# Mutating a minibinder against an Fe-S metabolism associated domain protein

The target was an Fe-S metabolism associated domain protein.

Target sequence: MTIDERQEELISQFELVDDWMDRYQMIIDLGDQLEPVEDSEHTTENLIDGCQSRVWIIISPQEDGTLHLKADSDALITKGIAAMLLYCYNDQPAQAIVETPLYFIDRLGLQSHLSPTRSNGLQSMYETIRRRAQEFMSH

Starting binder sequence: SLEEELEEIEEEIKELVQKLMDDGLPDVAEEAAFPFIDFRRGQISAEEVRRLLTELFEENKDEVDEEIKEELMEKVDEFAEVKEEIEQ

This is the structural model for those sequences.
């Protein structure tokens, strides 16, 4: 599936749920499904700047030219937010990540329904993934 | 049944969280919702939920309707009591 097809799938699932408490639960459940992160991967280099919760993002180039993404956090909701980003961008070509903005963020109203702490973390994670994808494209 | 009572109490809690959203307090609504989610997942005790909500409402006492605060705290206690009965 393309990044845009993944965004529409995510939006479709989210829109089936009418209230924000259930939507928050859905976000947390997505985080529970993330691939485990090894203790050796909880490094300062993988830690996202500008998040009040600790968030690690691990980005690894693959032989087929795609990027494999892993994430972890000490806050369940933040880990779930990372999982939404990874759902769209994981195992995608770096160029596709750079070229494709995540419009689901606005479409689902996440910035207006998350605390400033969560909103800042979301933005920081999103920007870091796209910046790192650009760096991989350079070479 | 006790499970039906738990579901009804949970729906009332969701309505109170939604009222916080409707009052223009999405940050408070989010911070009120997460203790419940953690409690439902077995991550924290009912006592911890009450403590976290008390702190939240003290930090936002000028913004949060006292009636919403009182109702939410009451529903937390009701939820915990029914959940304990189910587990016995």
């Amino acid at each position: 599936m393309t990044i845009d097809e993944r965004q529409e799938e995510l939006i479709s699932q989210f829109e089936l749920v009418d209230d924000w408490m259930d939507r928050y639960q859905m976000i947390i459940d997505l985080g529970d499904q993330l691939e485990p992160v090894e203790d050796s991967e909880h490094t300062t280099e993988n830690l996202i700047d500008g998040c009040q919760s600790r968030v690690w993002i691990i980005i690894s180039p693959q032989e087929d030219g795609t990027l494999h993404l892993k994430a972890d956090s000490d806050a369940l909701i933040t880990k779930g937010i990372a999982a939404m980003l990874l759902y769209c961008y994981n195992d995608q070509p770096a160029q596709a990540i750079v070229e494709t903005p995540l419009y689901f963020i606005d479409r689902l109203g996440l910035q207006s329904h998350l605390s400033p702490t969560r909103s800042n973390g979301l933005q920081s994670m999103y920007e870091t993934i796209r910046r790192r994808a650009q760096e991989f494209m350079s070479h | 049944s006790l499970e039906e009572e738990l579901e009804e109490i949970e729906e009332e809690i969701k309505e109170l969280v939604q009222k916080l959203m409707d009052d223009g307090l999405p940050d408070v609504a989010e911070e009120a919702a997460f203790p419940f989610i953690d409690f439902r997942r077995g991550q924290i005790s009912a006592e911890e939920v009450r403590r976290l909500l008390t702190e939240l409402f003290e930090e936002n006492k000028d913004e949060v309707d006292e009636e919403i605060k009182e109702e939410l705290m009451e529903k937390v206690d009701e939820f915990a009591e029914v959940k304990e009965e189910i587990e016995q």

All structures and outcomes here were predicted by computer, not measured in an experiment.

## Trial 1: P26H and E30I

When P26H and E30I went into the binder, predicted affinity fell, so the starting design remained the parent, the best design so far. In binder helix 2, Pro26 had rested against target Ser112, while Glu30 had hydrogen-bonded to target Ser115 and formed a salt bridge with Arg118. Isoleucine's side chain can make neither bond, but the variant could not be placed reliably, and either mutation may have been responsible.

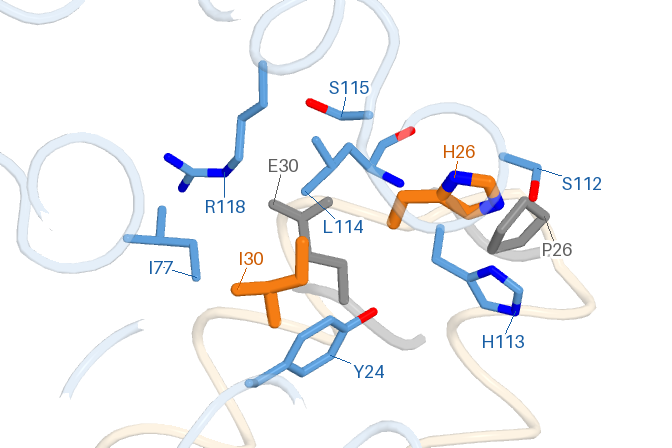
E30I and P26H, with old side chains in gray, new ones in orange and target residues, including Tyr24, Ser112, Ser115 and Arg118, in blue. Dashes in these pictures mark polar contacts in a single prediction; only those that persist from model to model count as bonds in the text.

## Trial 2: M21N and E30T

Predicted binding with M21N and E30T held about level, and neither was kept. In binder helix 1, Met21 had packed against target Trp20, Tyr24 and His113, whereas asparagine only grazed that patch. Binder Thr30 hydrogen-bonded to target Tyr24 and the His113 backbone, and binder Glu31 took over the links to target Ser115 and Arg118. Gains and losses may have cancelled.

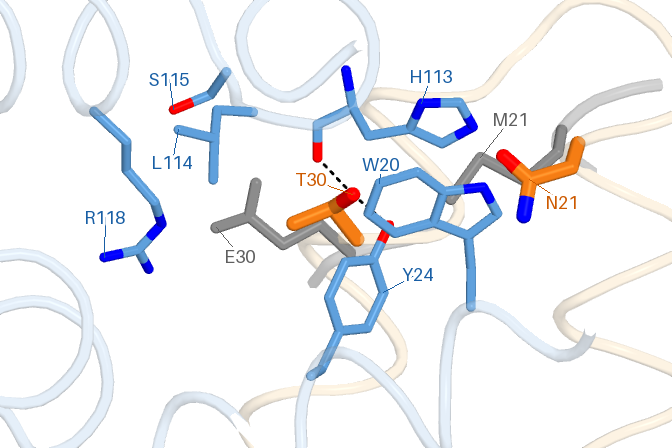
E30T and M21N with target Trp20, Tyr24, His113, Ser115 and Arg118.

## Trial 3: R40P

Against the parent, R40P was predicted to be weaker and was dropped. Arg40, late in binder helix 2, had hydrogen-bonded to target Gln25. The variant gave no dependable pose, but proline lacks the backbone hydrogen that a helix relies on, so it may have distorted this part of the binding face.

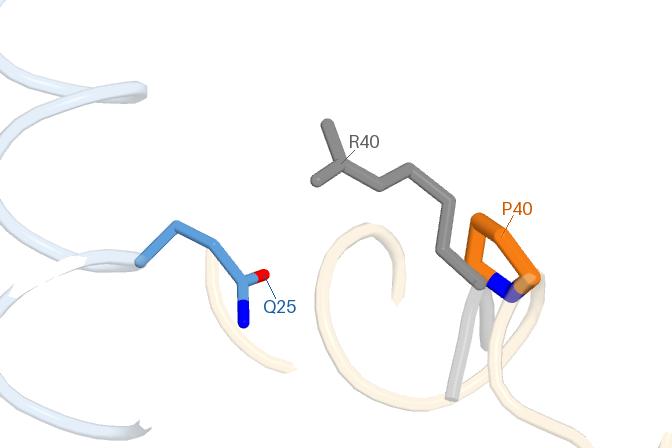
R40P with target Gln25.

## Trial 4: I37K

Putting I37K into the binder lowered predicted affinity, and the parent stood. Ile37, in binder helix 2, had nestled among target Met21, Tyr24 and Ile28. Where the lysine sat was uncertain, but burying a charge among those largely nonpolar side chains would probably be costly.

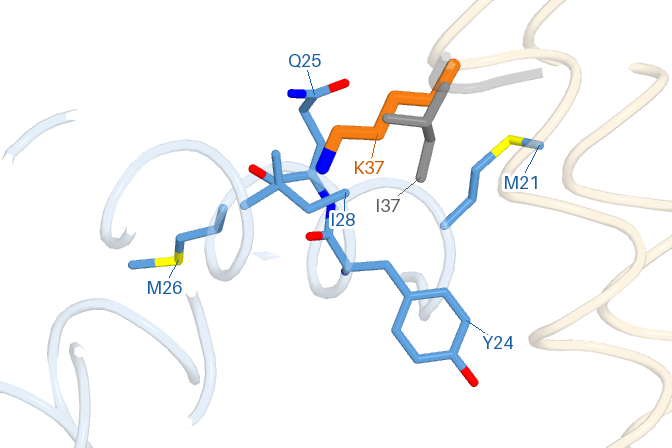
I37K, laid onto the parent's pose, with target Met21, Tyr24, Gln25 and Ile28.

## Trial 5: I13N

Modelled binding with I13N worsened, and the mutation was discarded. Ile13, in binder helix 1, had leaned on target Met21, and no clear binding arrangement emerged after the change. Polar asparagine is a poor partner for methionine and a poor helix former, so either the contact or the binder's own fold could have suffered.

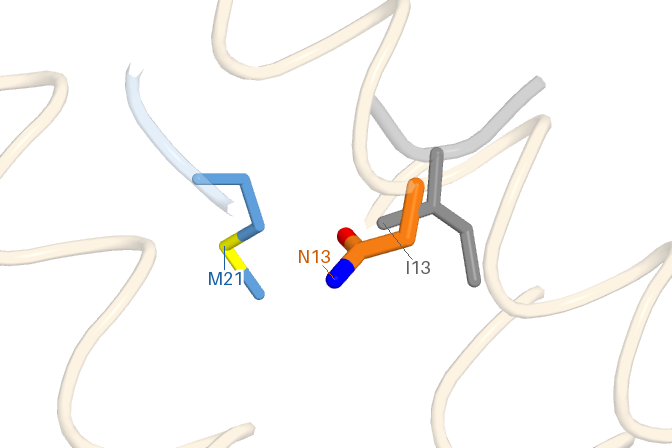
I13N with target Met21.

## Trial 6: E30D and R40A

Compared with the parent, E30D with R40A was computed to bind more weakly, and neither was kept. Aspartate retains the charge of binder Glu30 but has less reach toward target Ser115 and Arg118. Alanine cannot reproduce binder Arg40's hydrogen bond to target Gln25. Both are plausible costs, though there was no trustworthy pose to check them against.

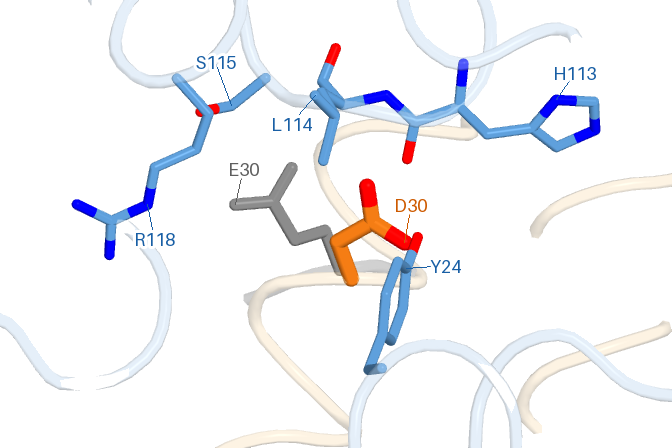
E30D, overlaid on the parent's pose, with target Tyr24, Ser115 and Arg118.

## Trial 7: D27E and R41F

When D27E and R41F were introduced, predicted affinity fell, leaving the parent unchanged. Binder Asp27 had touched target Ser115 and Pro116. At the other end of helix 2, binder Arg41 had lain against target Ile28 and formed salt bridges with Asp29 and Asp32. The new contacts were unresolved, but phenylalanine cannot pair with those acids, which may explain the decline.

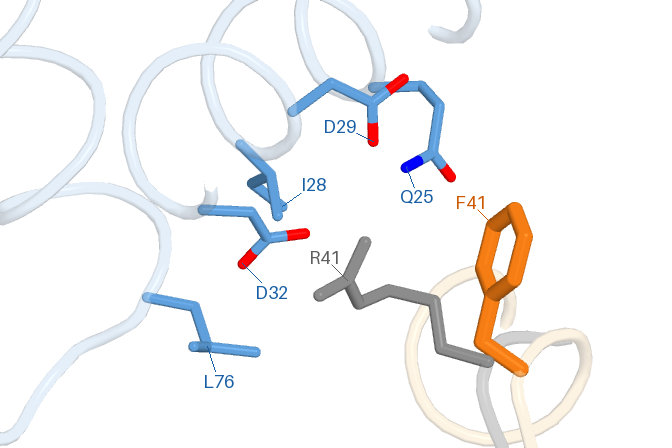
R41F, laid onto the parent's pose, with target Ile28, Asp29 and Asp32.

## Trial 8: D27S, E30D and I37R

Predicted binding with D27S, E30D and I37R worsened, and all were dropped. The first two shortened binder side chains beside target Ser115, while I37R, like I37K, put a charge where isoleucine had met target Met21, Tyr24 and Ile28. That charge is a reasonable suspect, although the combined changes and an uncertain pose left the cause open.

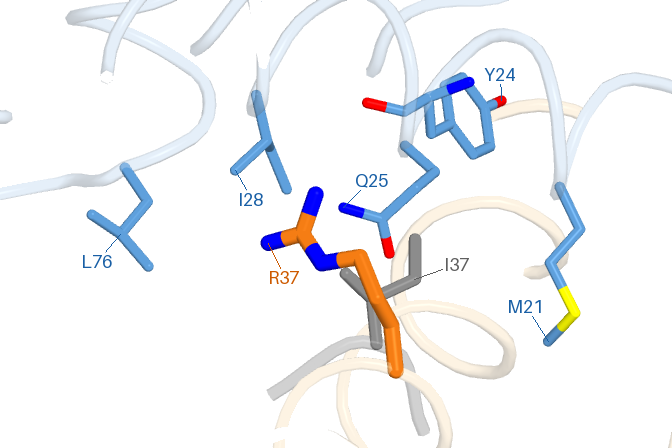
I37R, overlaid on the parent's pose, with target Met21, Tyr24 and Ile28.

## Trial 9: F34L and R40K

Against the parent, F34L with R40K was predicted to be far stronger, and this variant became the new parent. In binder helix 2, Leu34 packed against target Tyr24 and Ile77, as phenylalanine had. Binder Lys40 only brushed target Gln25, giving up the hydrogen bond, while binder loop residue Gln43 gained contact with target Leu76. Leucine may have fitted the nonpolar surface more comfortably, but these modest shifts do not explain so large a gain or single out either mutation.

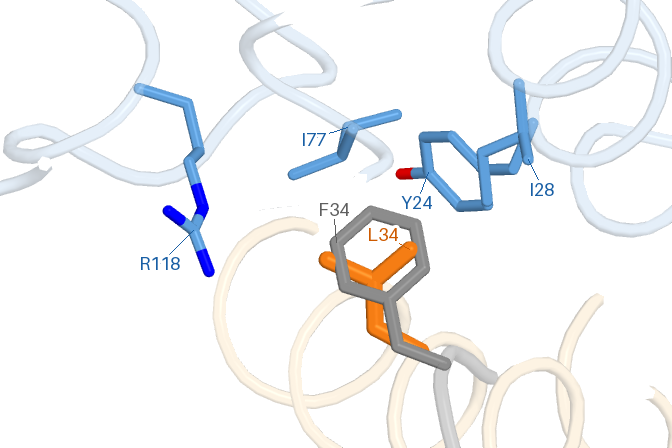
F34L with target Tyr24, Ile28, Ile77 and Arg118.

## Trial 10: M21K and L34M

Putting M21K and L34M into the binder cut predicted affinity sharply, so neither was retained. Binder Lys21 still touched target Trp20 but lost His113, while binder Met34 kept leucine's partners, target Tyr24 and Ile77. Binder Gln18 also lost its hydrogen bond to the target Trp20 backbone. A charge at position 21 or a more flexible chain at 34 may have loosened the fit.

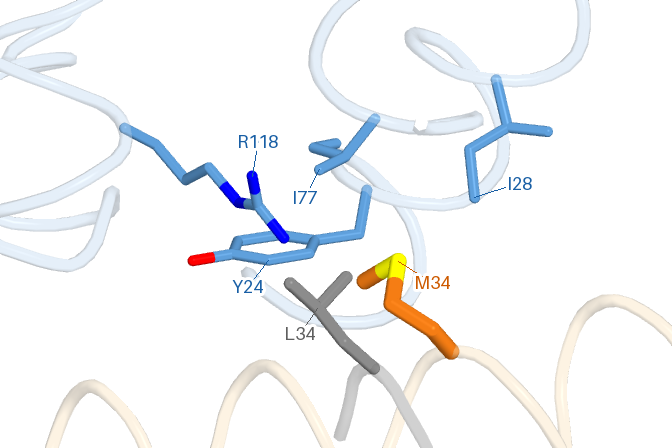
L34M with target Tyr24, Ile28, Ile77 and Arg118.

## Trial 11: E30Q and I37V

Computed binding with E30Q and I37V held roughly steady, and the parent stayed. Binder Gln30 preserved the hydrogen bonds to target Ser115 and made one to Arg118, which also paired with binder Glu31. Position 30 therefore seemed not to need a charge. The smaller binder Val37 kept target Gln25 but lost target Met21 and Tyr24, possibly offsetting any benefit.

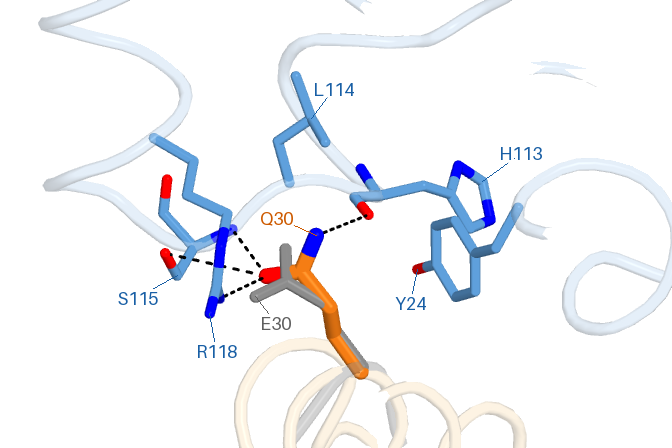
E30Q with target Tyr24, Leu114, Ser115 and Arg118.

## Trial 12: Q18E and D38Y

Relative to the parent, Q18E with D38Y was predicted to be stronger, and both were carried forward. In binder helix 2, Asp38 had scarcely reached target Leu76, whereas tyrosine covered both Leu76 and Ile28. In binder helix 1, Glu18 kept the hydrogen bond to the target Trp20 backbone but brought a negative charge close to target Asp19. The added nonpolar packing is the likelier source of the gain, though neither mutation was tested alone.

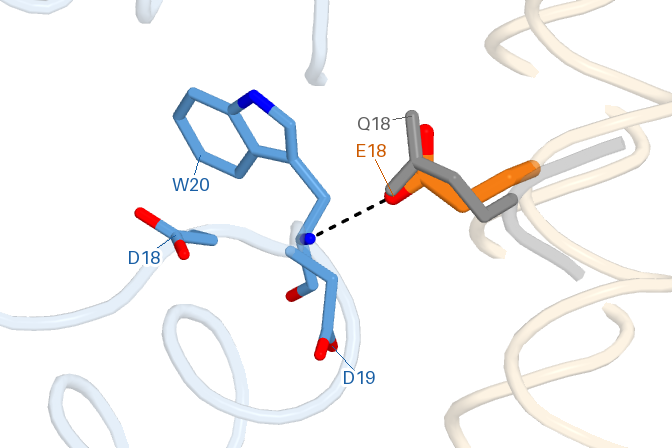
Q18E with target Asp18, Asp19 and Trp20.

## Trial 13: E30S

When E30S went into the binder, predicted affinity rose, and the mutation joined the parent. Binder Ser30 touched only target Tyr24, giving up glutamate's contacts with Leu114, Ser115 and Arg118. Binder Glu31 stepped in, hydrogen-bonding to target Ser115 and forming the salt bridge with Arg118. A small, neutral residue apparently let a better-placed neighbor do the polar work. The same handover had accompanied E30T, where M21N may have masked a benefit.

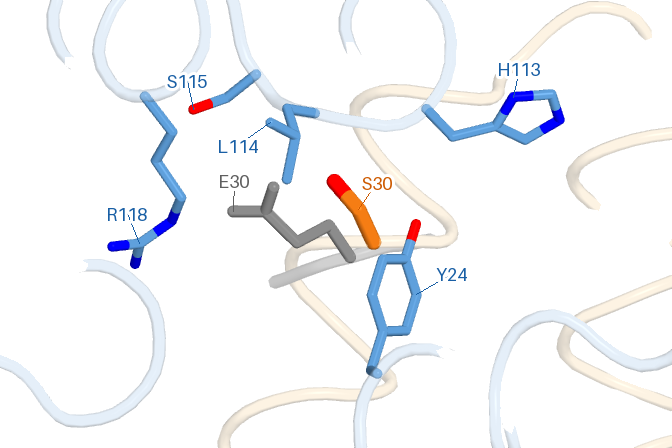
E30S with target Tyr24, Leu114, Ser115 and Arg118.

## Trial 14: M21A and L34F

Predicted binding with M21A and L34F worsened, and both were set aside. Alanine at binder position 21 lost methionine's contacts with target Trp20, Tyr24 and His113. Binder Phe34 met the same target residues as leucine: Tyr24, Ile77 and Arg118. The uncovered aromatic patch was the clearest loss, but undoing part of trial 9 could also have mattered.

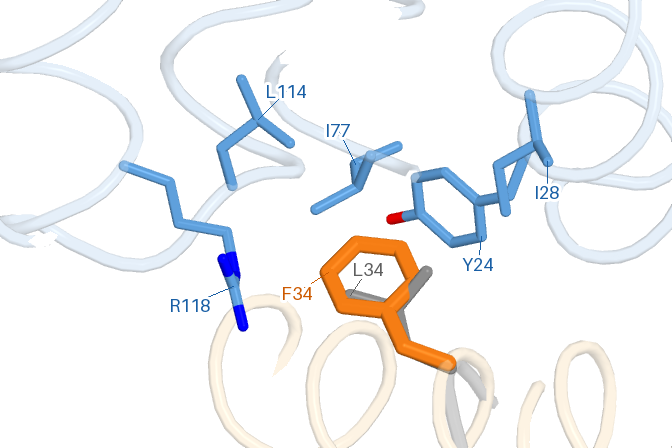
L34F with target Tyr24, Ile77 and Arg118.

## Trial 15: M21G and R41E

Against the parent, M21G with R41E was modelled as far weaker and was rejected. Glycine removed the binder side chain that had covered target Trp20, Tyr24 and His113, and it tends to destabilize helices. R41E reversed the charge facing target Asp29 and Asp32, probably turning attraction into repulsion. With no credible pose for the variant, both explanations remain inferences.

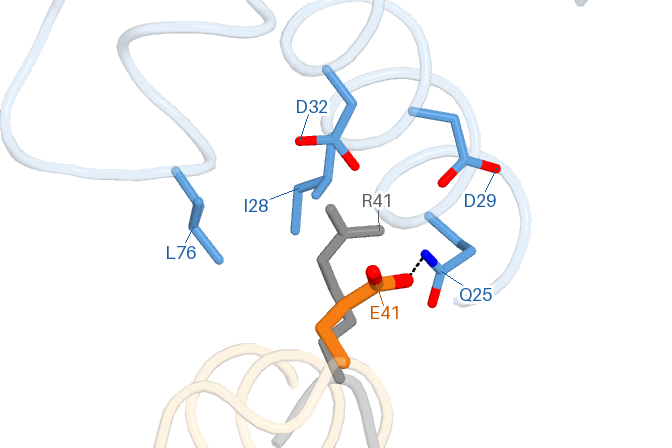
R41E with target Ile28, Asp29 and Asp32.

## Trial 16: K14R and L34Q

Adding K14R and L34Q made predicted affinity fall steeply, so the parent stood. In binder helix 1, Arg14 kept lysine's salt bridge to target Asp22 and added one to Asp19. Binder Gln34 hydrogen-bonded to target Arg118 and still touched Ile77, but lost Tyr24. The new polar bonds may have failed to repay the cost of putting an amide into a nonpolar site, though K14R cannot be cleared.

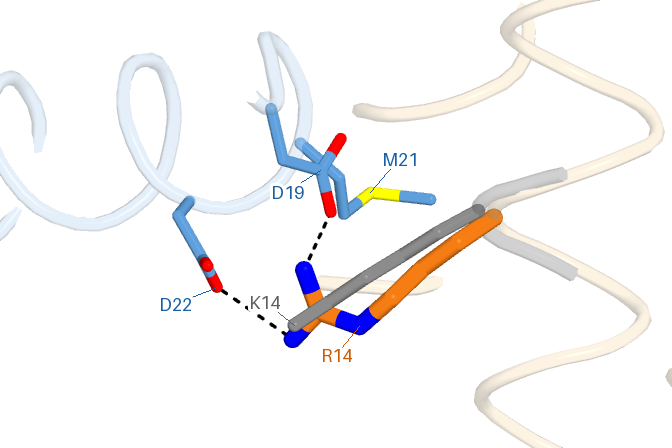
K14R with target Asp19, Met21 and Asp22.

## Trial 17: S30D and Y38Q

Computed binding with S30D and Y38Q worsened greatly, and neither was kept. Binder Asp30 hydrogen-bonded to target Tyr24 and paired with Arg118, while binder Glu31 lost its hold on target Ser115 and Arg118. Binder Gln38 left target Ile28 and only skimmed Leu76. The variant thus undid features gained in trials 12 and 13, and either loss could have contributed.

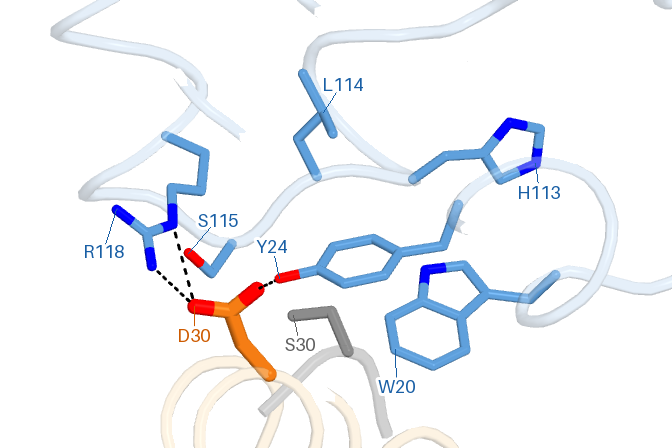
S30D with target Tyr24, Ser115 and Arg118.

## Trial 18: P35A, V49L and E63K

Compared with the parent, the variant carrying P35A, V49L and E63K was predicted to be stronger, and all three were adopted. Binder position 35 lay in helix 2, and 49 and 63 in helix 3, none in steady contact with the target before or after. Even so, binder Tyr38 gained hydrogen bonds to the target backbone at Leu76 and Ile77, while binder Ile13 left target Met21. Removing a proline may have let helix 2 settle differently, but the effects were not separated.

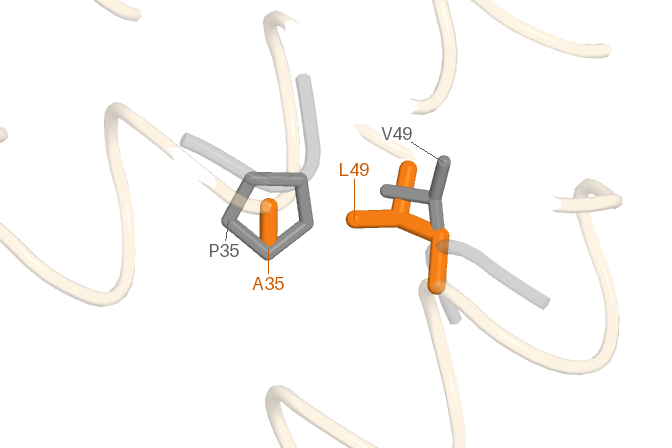
P35A and V49L, with no target residue near enough to be drawn.

## Trial 19: K14Y and Y38F

When K14Y and Y38F went into the binder, predicted affinity dropped sharply, and both were discarded. Binder Tyr14 hydrogen-bonded to target Gln25 but forfeited lysine's salt bridge with Asp22. Binder Phe38, lacking tyrosine's hydroxyl, still packed against target Leu76 but lost Ile28 and the backbone bonds to Leu76 and Ile77. Each mutation removed a polar anchor, so both may have been costly.

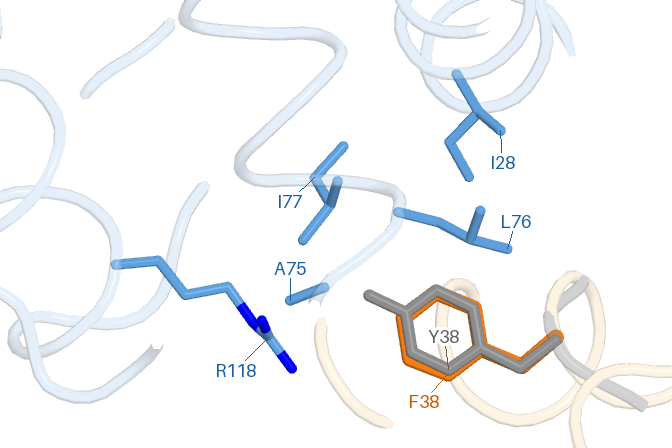
Y38F with target Ile28, Leu76 and Ile77.

## The resulting design

The best design overall came from trial 18. It carried Q18E, E30S, F34L, P35A, D38Y, R40K, V49L and E63K, had a confidently modelled interface, and was predicted to bind far better than the starting design.

Final binder sequence: SLEEELEEIEEEIKELVEKLMDDGLPDVASEAALAFIYFKRGQISAEELRRLLTELFEENKDKVDEEIKEELMEKVDEFAEVKEEIEQ

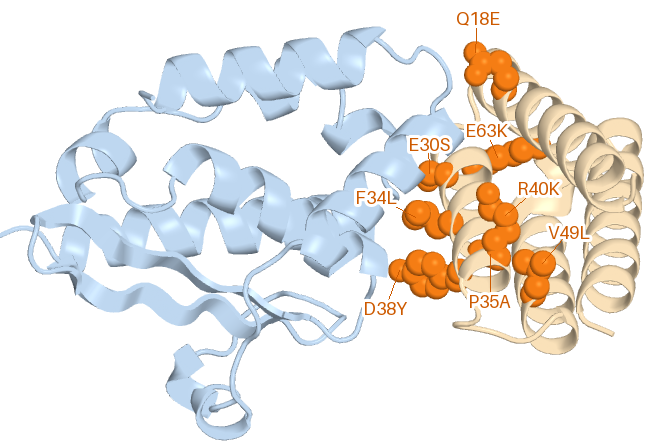
The whole final complex, with the target in pale blue, the binder in pale orange and side chains that differ from the start as orange spheres.

## What this target wants from a binder

The predictions favor a helix that lays nonpolar side chains across target Met21, Tyr24, Ile28, Leu76 and Ile77. Binder Ala33, Leu34, Phe36 and Ile37 supplied that surface, and Tyr38 extended it with a ring for packing and a hydroxyl for the target backbone. From helix 1, binder Met21 covered target Trp20, Tyr24 and His113.

Around this center, they favor complementary charges: binder Lys14 opposite target Asp22, binder Arg41 opposite target Asp29 and Asp32, and binder Glu31 opposite target Arg118, with a small serine next door at binder position 30.

The clearest things to avoid in the binder, each predicted to hurt on its own, are lysine at 37, asparagine at 13 and proline at 40. With less certainty, because the mutations came in combinations, the predictions also disfavor aspartate at 30, a polar residue at 34, a tiny or charged residue at 21, and giving up Lys14, Tyr38 or Arg41.